# Mutating a minibinder against holo-[acyl-carrier-protein] synthase

The target was a bacterial holo-[acyl-carrier-protein] synthase, the enzyme that attaches the phosphopantetheine arm to acyl carrier protein. The site combined an exposed strand edge, a neighbouring helix and a loop toward the C-terminus. All structures and outcomes here were computed, and none came from a binding measurement.

Target sequence: MIVGVGIDVVDIGRFAETLERTPALAERVFTPDERKRSIPSQAARFAAKEALAKALGAPVGLQWHDAEVVRDDAGRPWFSVRGTVERRCAVLGVVKVHLSLSHDAGVASAMVVLEGDGTGIDPMGHRPGAATGLRETRPPDDERSVEGTTR

Starting minibinder, 82 residues: METYEFDGYRIEFEEDSFLRVPTKKDLKEVKAAVAELRNKGLRVAVLEHGSPDKPKYVVIVVPNENMSDEEAIKLAKDVFSR

Predicted complex (target, then binder):
């Protein structure tokens, strides 16, 4: 079943200007490997991460680096997910993240479809009253060592 | 995060008692394992990892409120060893 959908559209020229004005943005959004890509590719990847966040219901605490756009041997893009993103998928009962990217006419676009079995998990676990990393109201813990570290 | 190695699998102990079980089992085998764990009263999620043409799976297991982490680890080991 479809658990969520998201779309985002990015003007490549305006994206490039934003990166020039705010160089730290690339480091905050992109992994080291993603930062090596061309500006049109980075714009498409930014659109992809925005679309993914929308599809996941734009929850508090998603980390940009917990979703990386990679390509398979055929050149098809997909999300490698970990940490905060993987946990959000588990809560929502997402089994598969579908990604489609396009760029043409100076615009990059991305579409994300979340396919799941409709069986999410409750983060309450067997430890009554214990806070979990999947519960709202707390900063994410899985990036705690990274906040003092640049990658 | 704590890790436990088991017969070629690594069970990772996430924050807040999530057991993360990366596996190379195929989807059919994963579905059977998930069904068995759910029948034992565990809350279970599965996420596809890896490239679309070479999928891998991560099974996330959350113990029930009356189950210890050790019991959940034992059940996961029993199911994924078959």
């Amino acid at each position: 079943m479809i658990v969520g959908v998201g779309i985002d559209v990015v003007d490549i020229g305006r994206f490039a200007e934003t990166l020039e004005r705010t160089p730290a943005l690339a480091e905050r959004v992109f992994t080291p490997d993603e930062r090596k890509r061309s500006i049109p590719s980075q714009a498409a990847r930014f659109a992809a991460k925005e679309a993914l966040a929308k599809a996941l219901g734009a929850p508090v605490g998603l980390q940009w680096h917990d979703a990386e756009v990679v390509r398979d041997d055929a050149g098809r893009p997909w999300f490698s997910v970990r940490g905060t993103v993987e946990r959000r998928c588990a809560v929502l009962g997402v089994v598969k993240v579908h990604l489609s990217l396009s760029h043409d006419a100076g615009v990059a676009s991305a579409m994300v479809v979340l396919e799941g079995d409709g069986t999410g998990i409750d983060p309450m676990g067997h430890r009554p009253g214990a806070a979990t990393g999947l519960r709202e109201t707390r900063p994410p813990d899985d990036e705690r060592s990274v906040e003092g570290t640049t990658r | 995060m704590e890790t436990y190695e088991f017969d070629g699998y690594r069970i990772e102990f996430e924050e807040d008692s999530f057991l993360r079980v990366p596996t190379k089992k195929d989807l059919k085998e994963v579905k059977a394992a998930v069904a068995e764990l759910r029948n034992k009263g565990l809350r279970v999620a599965v996420l596809e990892h890896g490239s679309p043409d070479k999928p891998k799976y991560v099974v996330i297991v959350v113990p029930n409120e009356n189950m210890s982490d050790e019991e959940a680890i034992k059940l996961a080991k029993d199911v994924f060893s078959r």

In the starting model, the binder's fourth strand ran alongside target V95, joined to it by a backbone hydrogen bond from binder E48. Nearby side chains reached the target helix at E86 to A90 and the target loop at D117 to R127. Each trial mutated the current lead, which at first was this starting binder.

## The fourth strand and its neighbours

Trial 1 combined L47K, S51K and P63A, and the binder was expected to bind much less tightly. Binder L47 had nestled among target E86, C89, V94 and V95, while S51 rested on target W78 and P63 grazed target H126. The variant had no reliable pose. Burying a lysine's charge in that largely nonpolar patch was a plausible cause, though the three mutations were not separated.

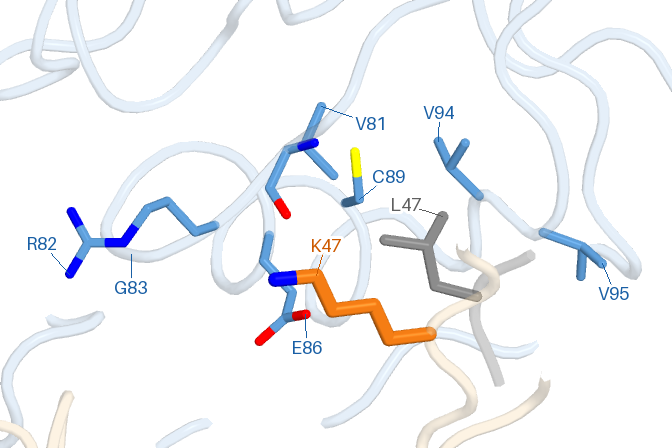
L47K laid onto the earlier pose, with the old side chain gray, the new one orange and target residues, including E86, C89, V94 and V95, blue. The close-ups each come from a single predicted structure, whose polar contacts are dashed; only those that persist from model to model count as bonds in the text.

In trial 2, L47I and P52S severely undermined the predicted interaction. Binder P52 had lain against target R76 and W78, and serine offers less nonpolar surface to an aromatic ring. Isoleucine keeps leucine's greasiness but branches closer to the backbone, which may have fitted poorly beside target V94 and V95. With no dependable complex to inspect, either could have been responsible.

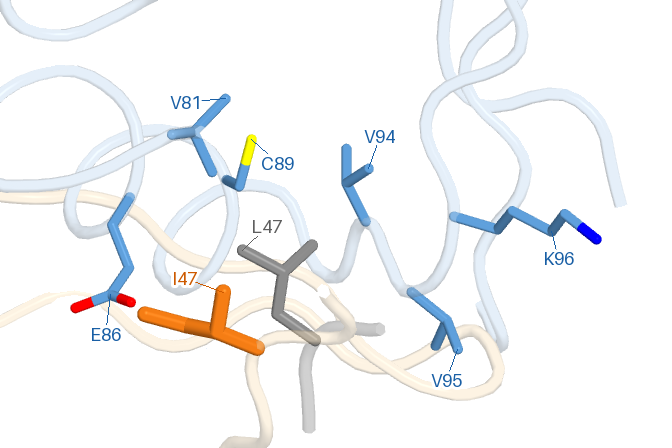
L47I overlaid on the earlier pose, near target C89, V94 and V95.

Trial 3, carrying F13N and A45M, showed a large loss in predicted affinity. Binder A45 had fitted against target A90 and I121, where a methionine may have lacked room. Binder F13 had no lasting contact with the target, but replacing an aromatic strand residue with asparagine could have weakened the binder's own fold. The variant's placement was uncertain.

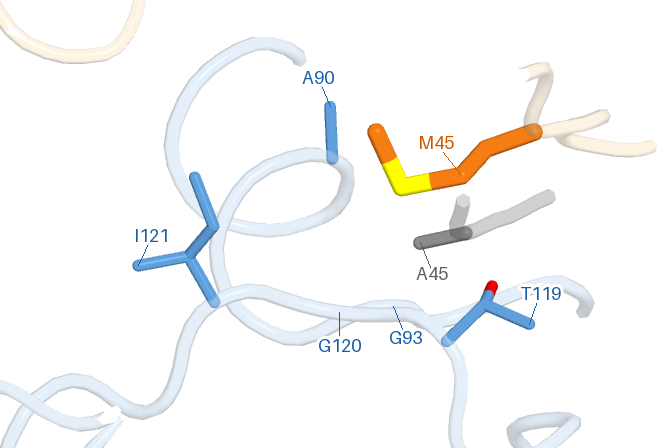
A45M with target A90, G93 and I121.

Put simply, E15K, V46K and K54F in trial 4 made the modelled binder stick far less tightly. Only V46 had a steady partner, target V95, while the other two sat in binder loops. No convincing pose emerged. Losing a strand-favoring valine at the pairing edge may have hurt, but the charge changes in the loops could also have contributed.

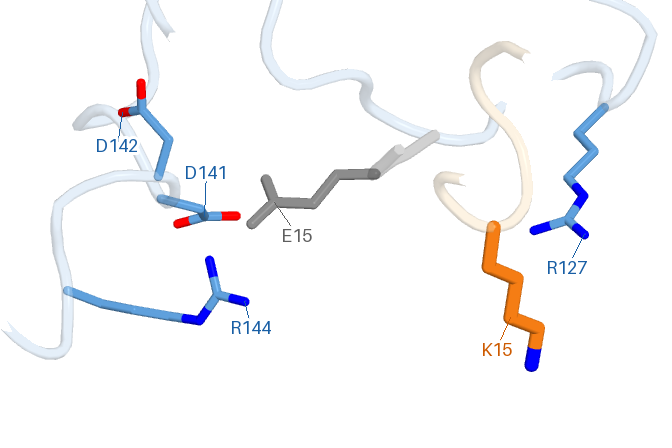
E15K laid onto the earlier pose, with target R127, D141, D142 and R144.

With D16P and L47Y in trial 5, weaker binding was expected. Binder D16 had hydrogen-bonded to the backbone of target G133, which a proline side chain cannot do. Tyrosine brought a bulky ring and a hydroxyl to the spot where leucine had met target C89, V94 and V95. Crowding there was a reasonable guess, although the new contacts could not be established.

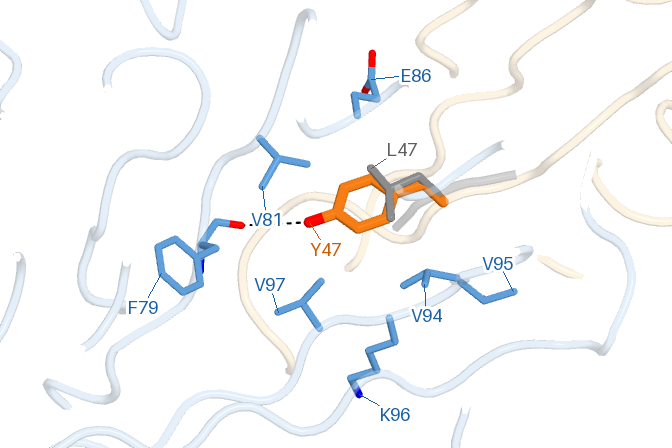
L47Y among target F79, V81, E86, V94 and V97.

## The side facing the target's long loop

Trial 6 tested N64K alone, which weakened the computed interaction. This binder loop residue had made no consistent contact with the target, and the lysine variant could not be placed with confidence. The contacts did not explain the result.

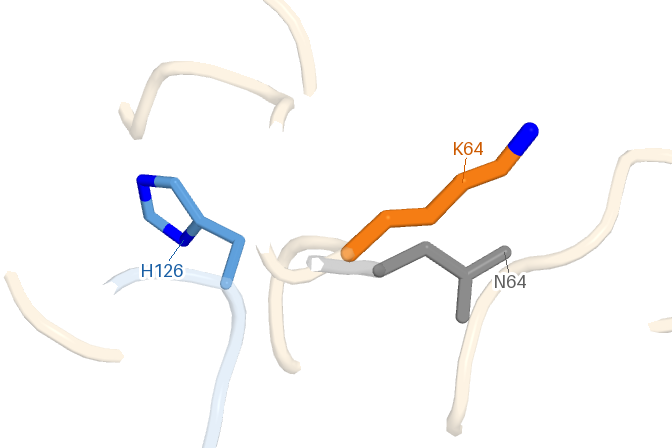
N64K overlaid on the earlier pose, with target H126.

Variant R38E, modelled in trial 7, suffered a large loss in affinity. From the binder's first helix, R38 had formed a salt bridge with target D117 and leaned on T119. Glutamate put a negative charge where a positive one had faced the aspartate, and no reliable pose remained. As a lone mutation, it gave fairly direct evidence that this position mattered, probably through charge complementarity.

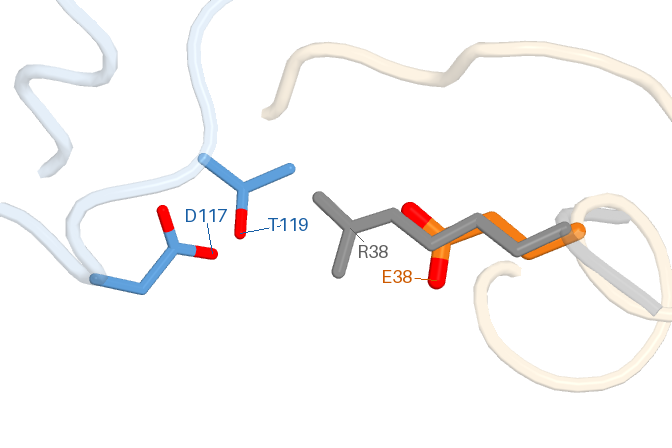
R38E laid onto the earlier pose, beside target D117 and T119.

In trial 8, R43L and E65W loosened the binder's predicted grip. Binder R43 had hydrogen-bonded to the backbone of target D122 and touched G125, whereas E65 only brushed target H126. Leucine has no side-chain donor to replace that bond. This may have accounted for the poorly defined complex, although the added tryptophan could not be ruled out.

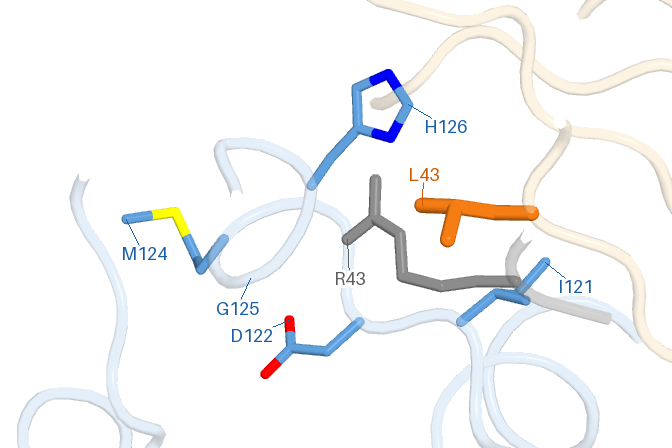
R43L with target I121, D122, G125 and H126.

With R38S, V62I and N66D, the trial 9 binder was expected to bind much more weakly. Serine could not reproduce the salt bridge from binder R38 to target D117, and isoleucine added bulk where V62 had met target I121. Binder N66 had no regular partner. The pose was unresolved, but after trial 7 the missing arginine was the natural suspect.

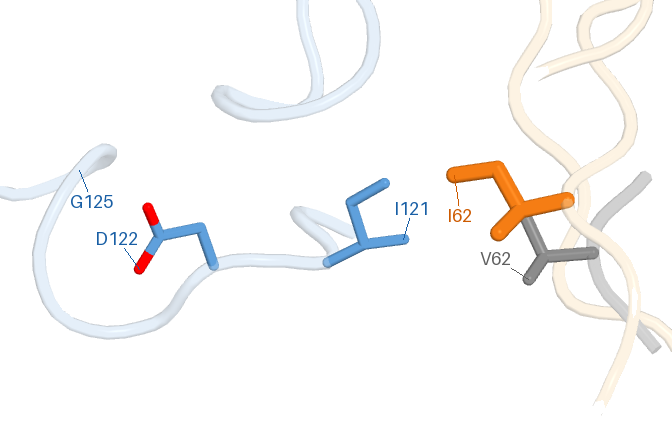
V62I near target I121, D122 and G125.

Due to P63Y in trial 10, the predicted interaction was undermined. Binder P63 had only skimmed target H126, so little direct contact was at stake. Proline may instead have held the loop after the fifth strand in a useful shape, though the variant gave no trustworthy pose to check. The starting binder remained the current lead.

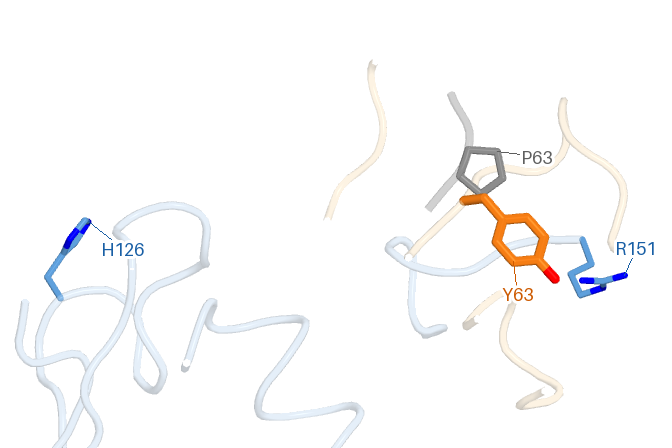
P63Y with target H126 and R151.

## Contacts around target W78 and the helix

Trial 11, the single mutation S51P, brought a gain in predicted affinity. Like the serine before it, proline in this binder loop lay against target W78. The binder shifted, and its D16 gained a salt bridge with target R87. Proline's ring suits an aromatic face and restricts the backbone, so better packing or a stiffer loop could have explained the gain. This variant became the current lead.

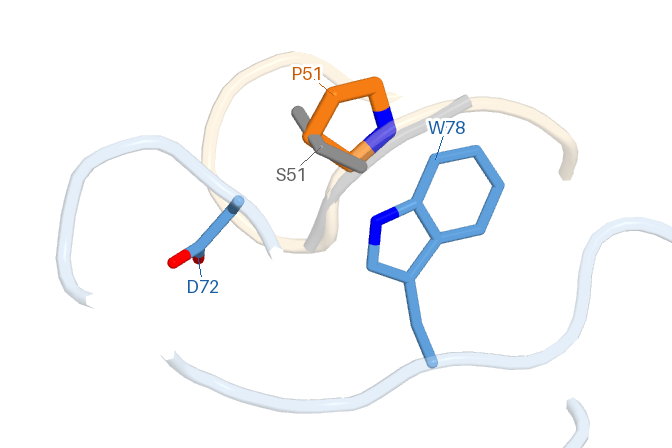
S51P beside target D72 and W78.

F18I, R20L and R38N in trial 12 made the modelled binder hold on far less tightly. In the current lead, binder F18 lay against target R87, and R20 both touched and formed a salt bridge with target E86. Binder R38 by then only grazed target T119. The variant had no clear pose, plausibly because the third strand gave up an aromatic contact and a charge pair together.

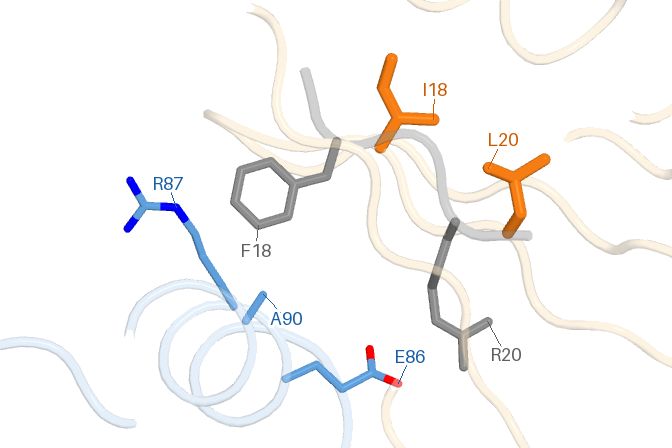
F18I and R20L with target E86, R87 and A90.

With F18K, D53L and E65D in trial 13, the binder was expected to bind less tightly. Lysine lost the contact F18 had made with target R87, perhaps through repulsion, and the shorter D65 no longer reached target H126. Binder L53 replaced an awkward approach to the like-charged target D72 with packing against R76. In the shifted pose, binder H49 also hydrogen-bonded to the backbone of target V81, but these gains apparently fell short of the losses.

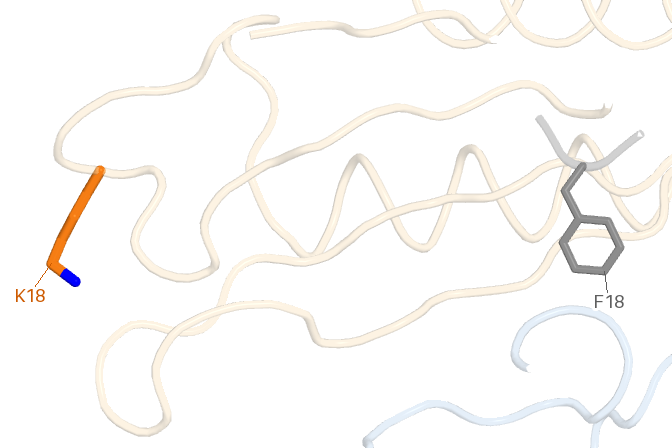
F18K, with the old binder laid onto the new pose.

## The face of the fourth and fifth strands

In trial 14, V44M and A45M badly undermined the computed interaction. Binder V44 had made only glancing contact with target I121, and A45 sat against target A90. No credible pose was found for the two longer side chains. Both variants containing A45M had fared very poorly, suggesting a tight space against the helix, although that mutation was never tested alone.

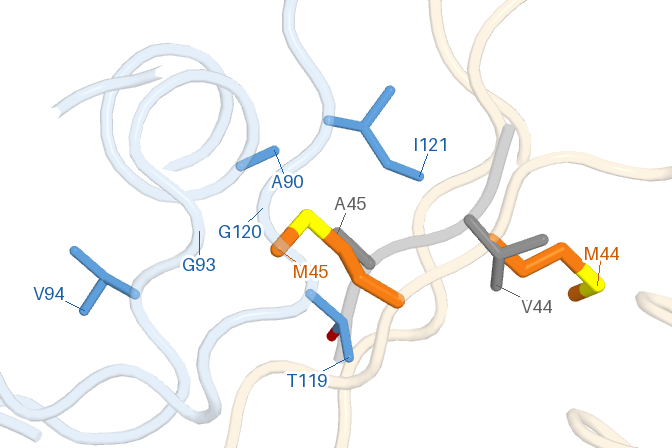
V44M and A45M near target A90, V94 and I121.

Variant V46Y with I60W, trial 15, gained predicted affinity. Binder I60 had touched target E86, A90 and I121. Tryptophan spread across E86, R87 and A90 and hydrogen-bonded to E86, as its broad ring and NH group allow. Binder Y46 rested on target V95, which valine had only brushed in the current lead.

The pose moved, bringing binder R38 against target T119 and parting H49 from target V81. Both aromatics may have helped, and both were carried forward with S51P.

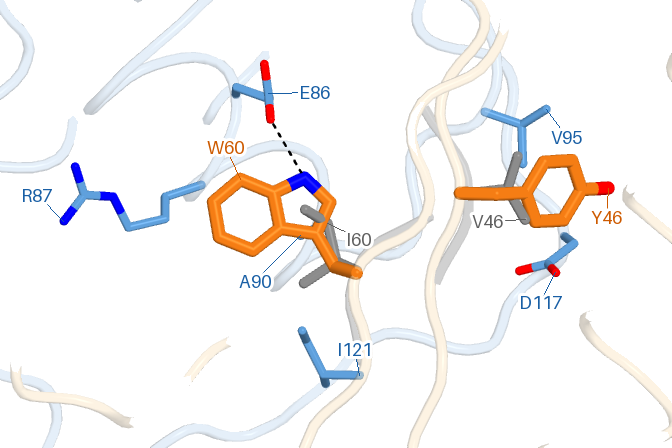
I60W and V46Y, with the old binder laid onto the new pose, near target E86, R87, A90 and V95.

Put simply, W60V in trial 16 made the binder stick less tightly in the prediction. Valine still touched target E86 and A90 but lost the hydrogen bond and the contact with R87. As the binder shifted, its E14 lost a salt bridge to target R87, F18 left target I121 and P123, and R20 approached the like-charged target R82. A new salt bridge from binder D53 to target R76 and renewed contact between H49 and target V81 did not compensate. This single mutation supported a role for the tryptophan itself, which was kept.

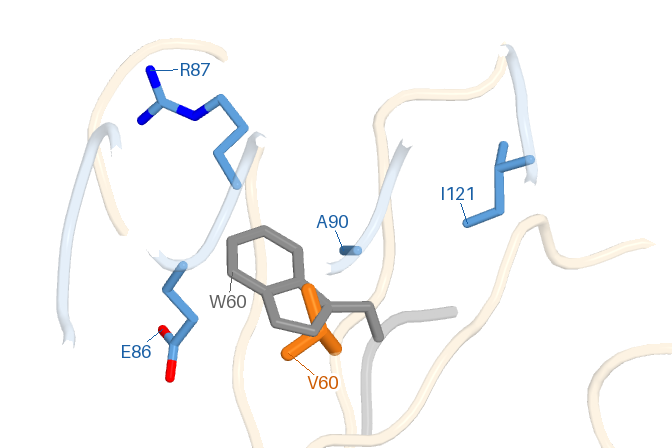
W60V with target E86, R87, A90 and I121.

## The strand edge at target V95 and K96

With Y46M and E48Y in trial 17, much weaker binding was expected. Methionine still met target V95, and binder Y48 kept both the backbone bond to V95 and the contact with target K96. The salt bridge to K96 disappeared, however. The pose also shifted, breaking the pair between binder E14 and target R87 while bringing L47 against target E86. The lost charge pairs or a poorer fit of either new side chain may have contributed, but the contacts did not clearly explain so large a drop.

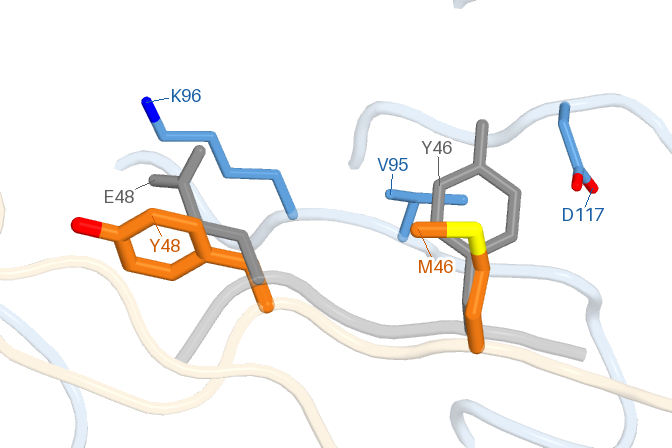
E48Y and Y46M with target V95, K96 and D117.

In trial 18, S17G, E48Q and P52N reinforced the predicted interaction. Binder Q48 preserved the backbone bond to target V95 and lay along K96 without a salt bridge. Binder N52 gave up proline's contacts with target R76 and W78 and merely brushed K96, while position 17 traded a faint contact with target H126 for one with R127. Elsewhere, binder W60 reached target I121, and E14 lost its salt bridge to target R87.

The same charge pairs had vanished in trial 17, so neither appeared essential. The tryptophan's wider reach may have helped, but no single mutation could be credited. All three were kept.

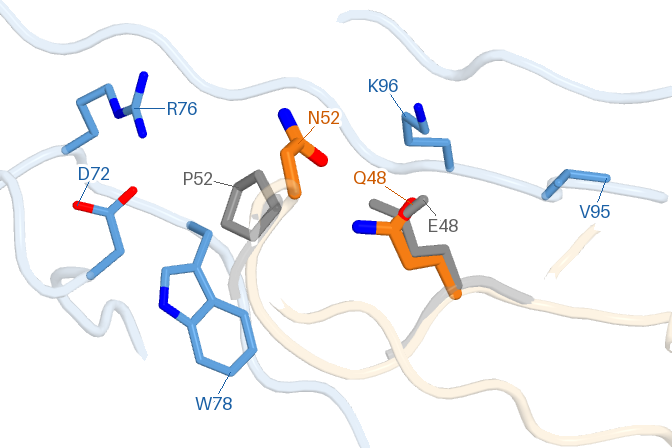
E48Q and P52N with target R76, W78, V95 and K96.

## The whole interface

The trial 18 design was the best overall and was predicted to bind far better than the start. It carried S17G, V46Y, E48Q, S51P, P52N and I60W, and its interface was modelled with confidence.

Final sequence: METYEFDGYRIEFEEDGFLRVPTKKDLKEVKAAVAELRNKGLRVAYLQHGPNDKPKYVVWVVPNENMSDEEAIKLAKDVFSR

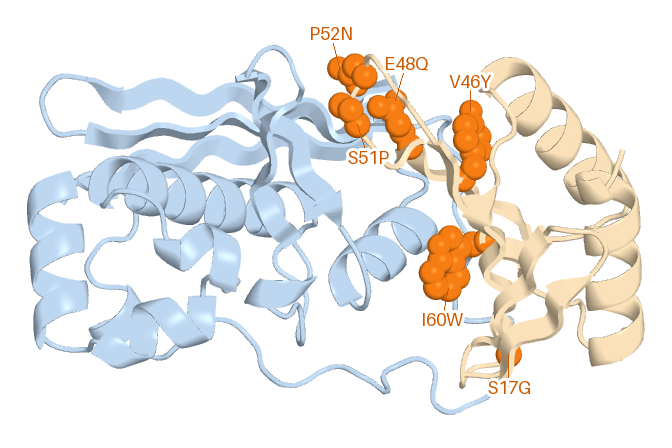
The final complex, with the target pale blue, the binder pale orange and the side chains that differ from the start as orange spheres.

Along the strand edge, the predictions favored a backbone bond from binder position 48 to target V95, with glutamine an acceptable side chain. Beside it they favored leucine at 47 against target C89, V94 and V95, and accommodated tyrosine at 46. Against the target helix, they favored tryptophan at 60, a small alanine at 45, phenylalanine at 18 by target R87 and arginine at 20 opposite target E86. At the margins, they favored proline at 51 on target W78, arginine at 38 facing target D117 and a hydrogen-bond donor at 43 for the backbone of target D122.

The clearest things to avoid in these predictions were a negative charge at binder position 38, shrinking 60 to valine, and the loop mutations P63Y and N64K. Evidence from combined mutations also argued against replacing L47 or F18 and against adding bulk at 45.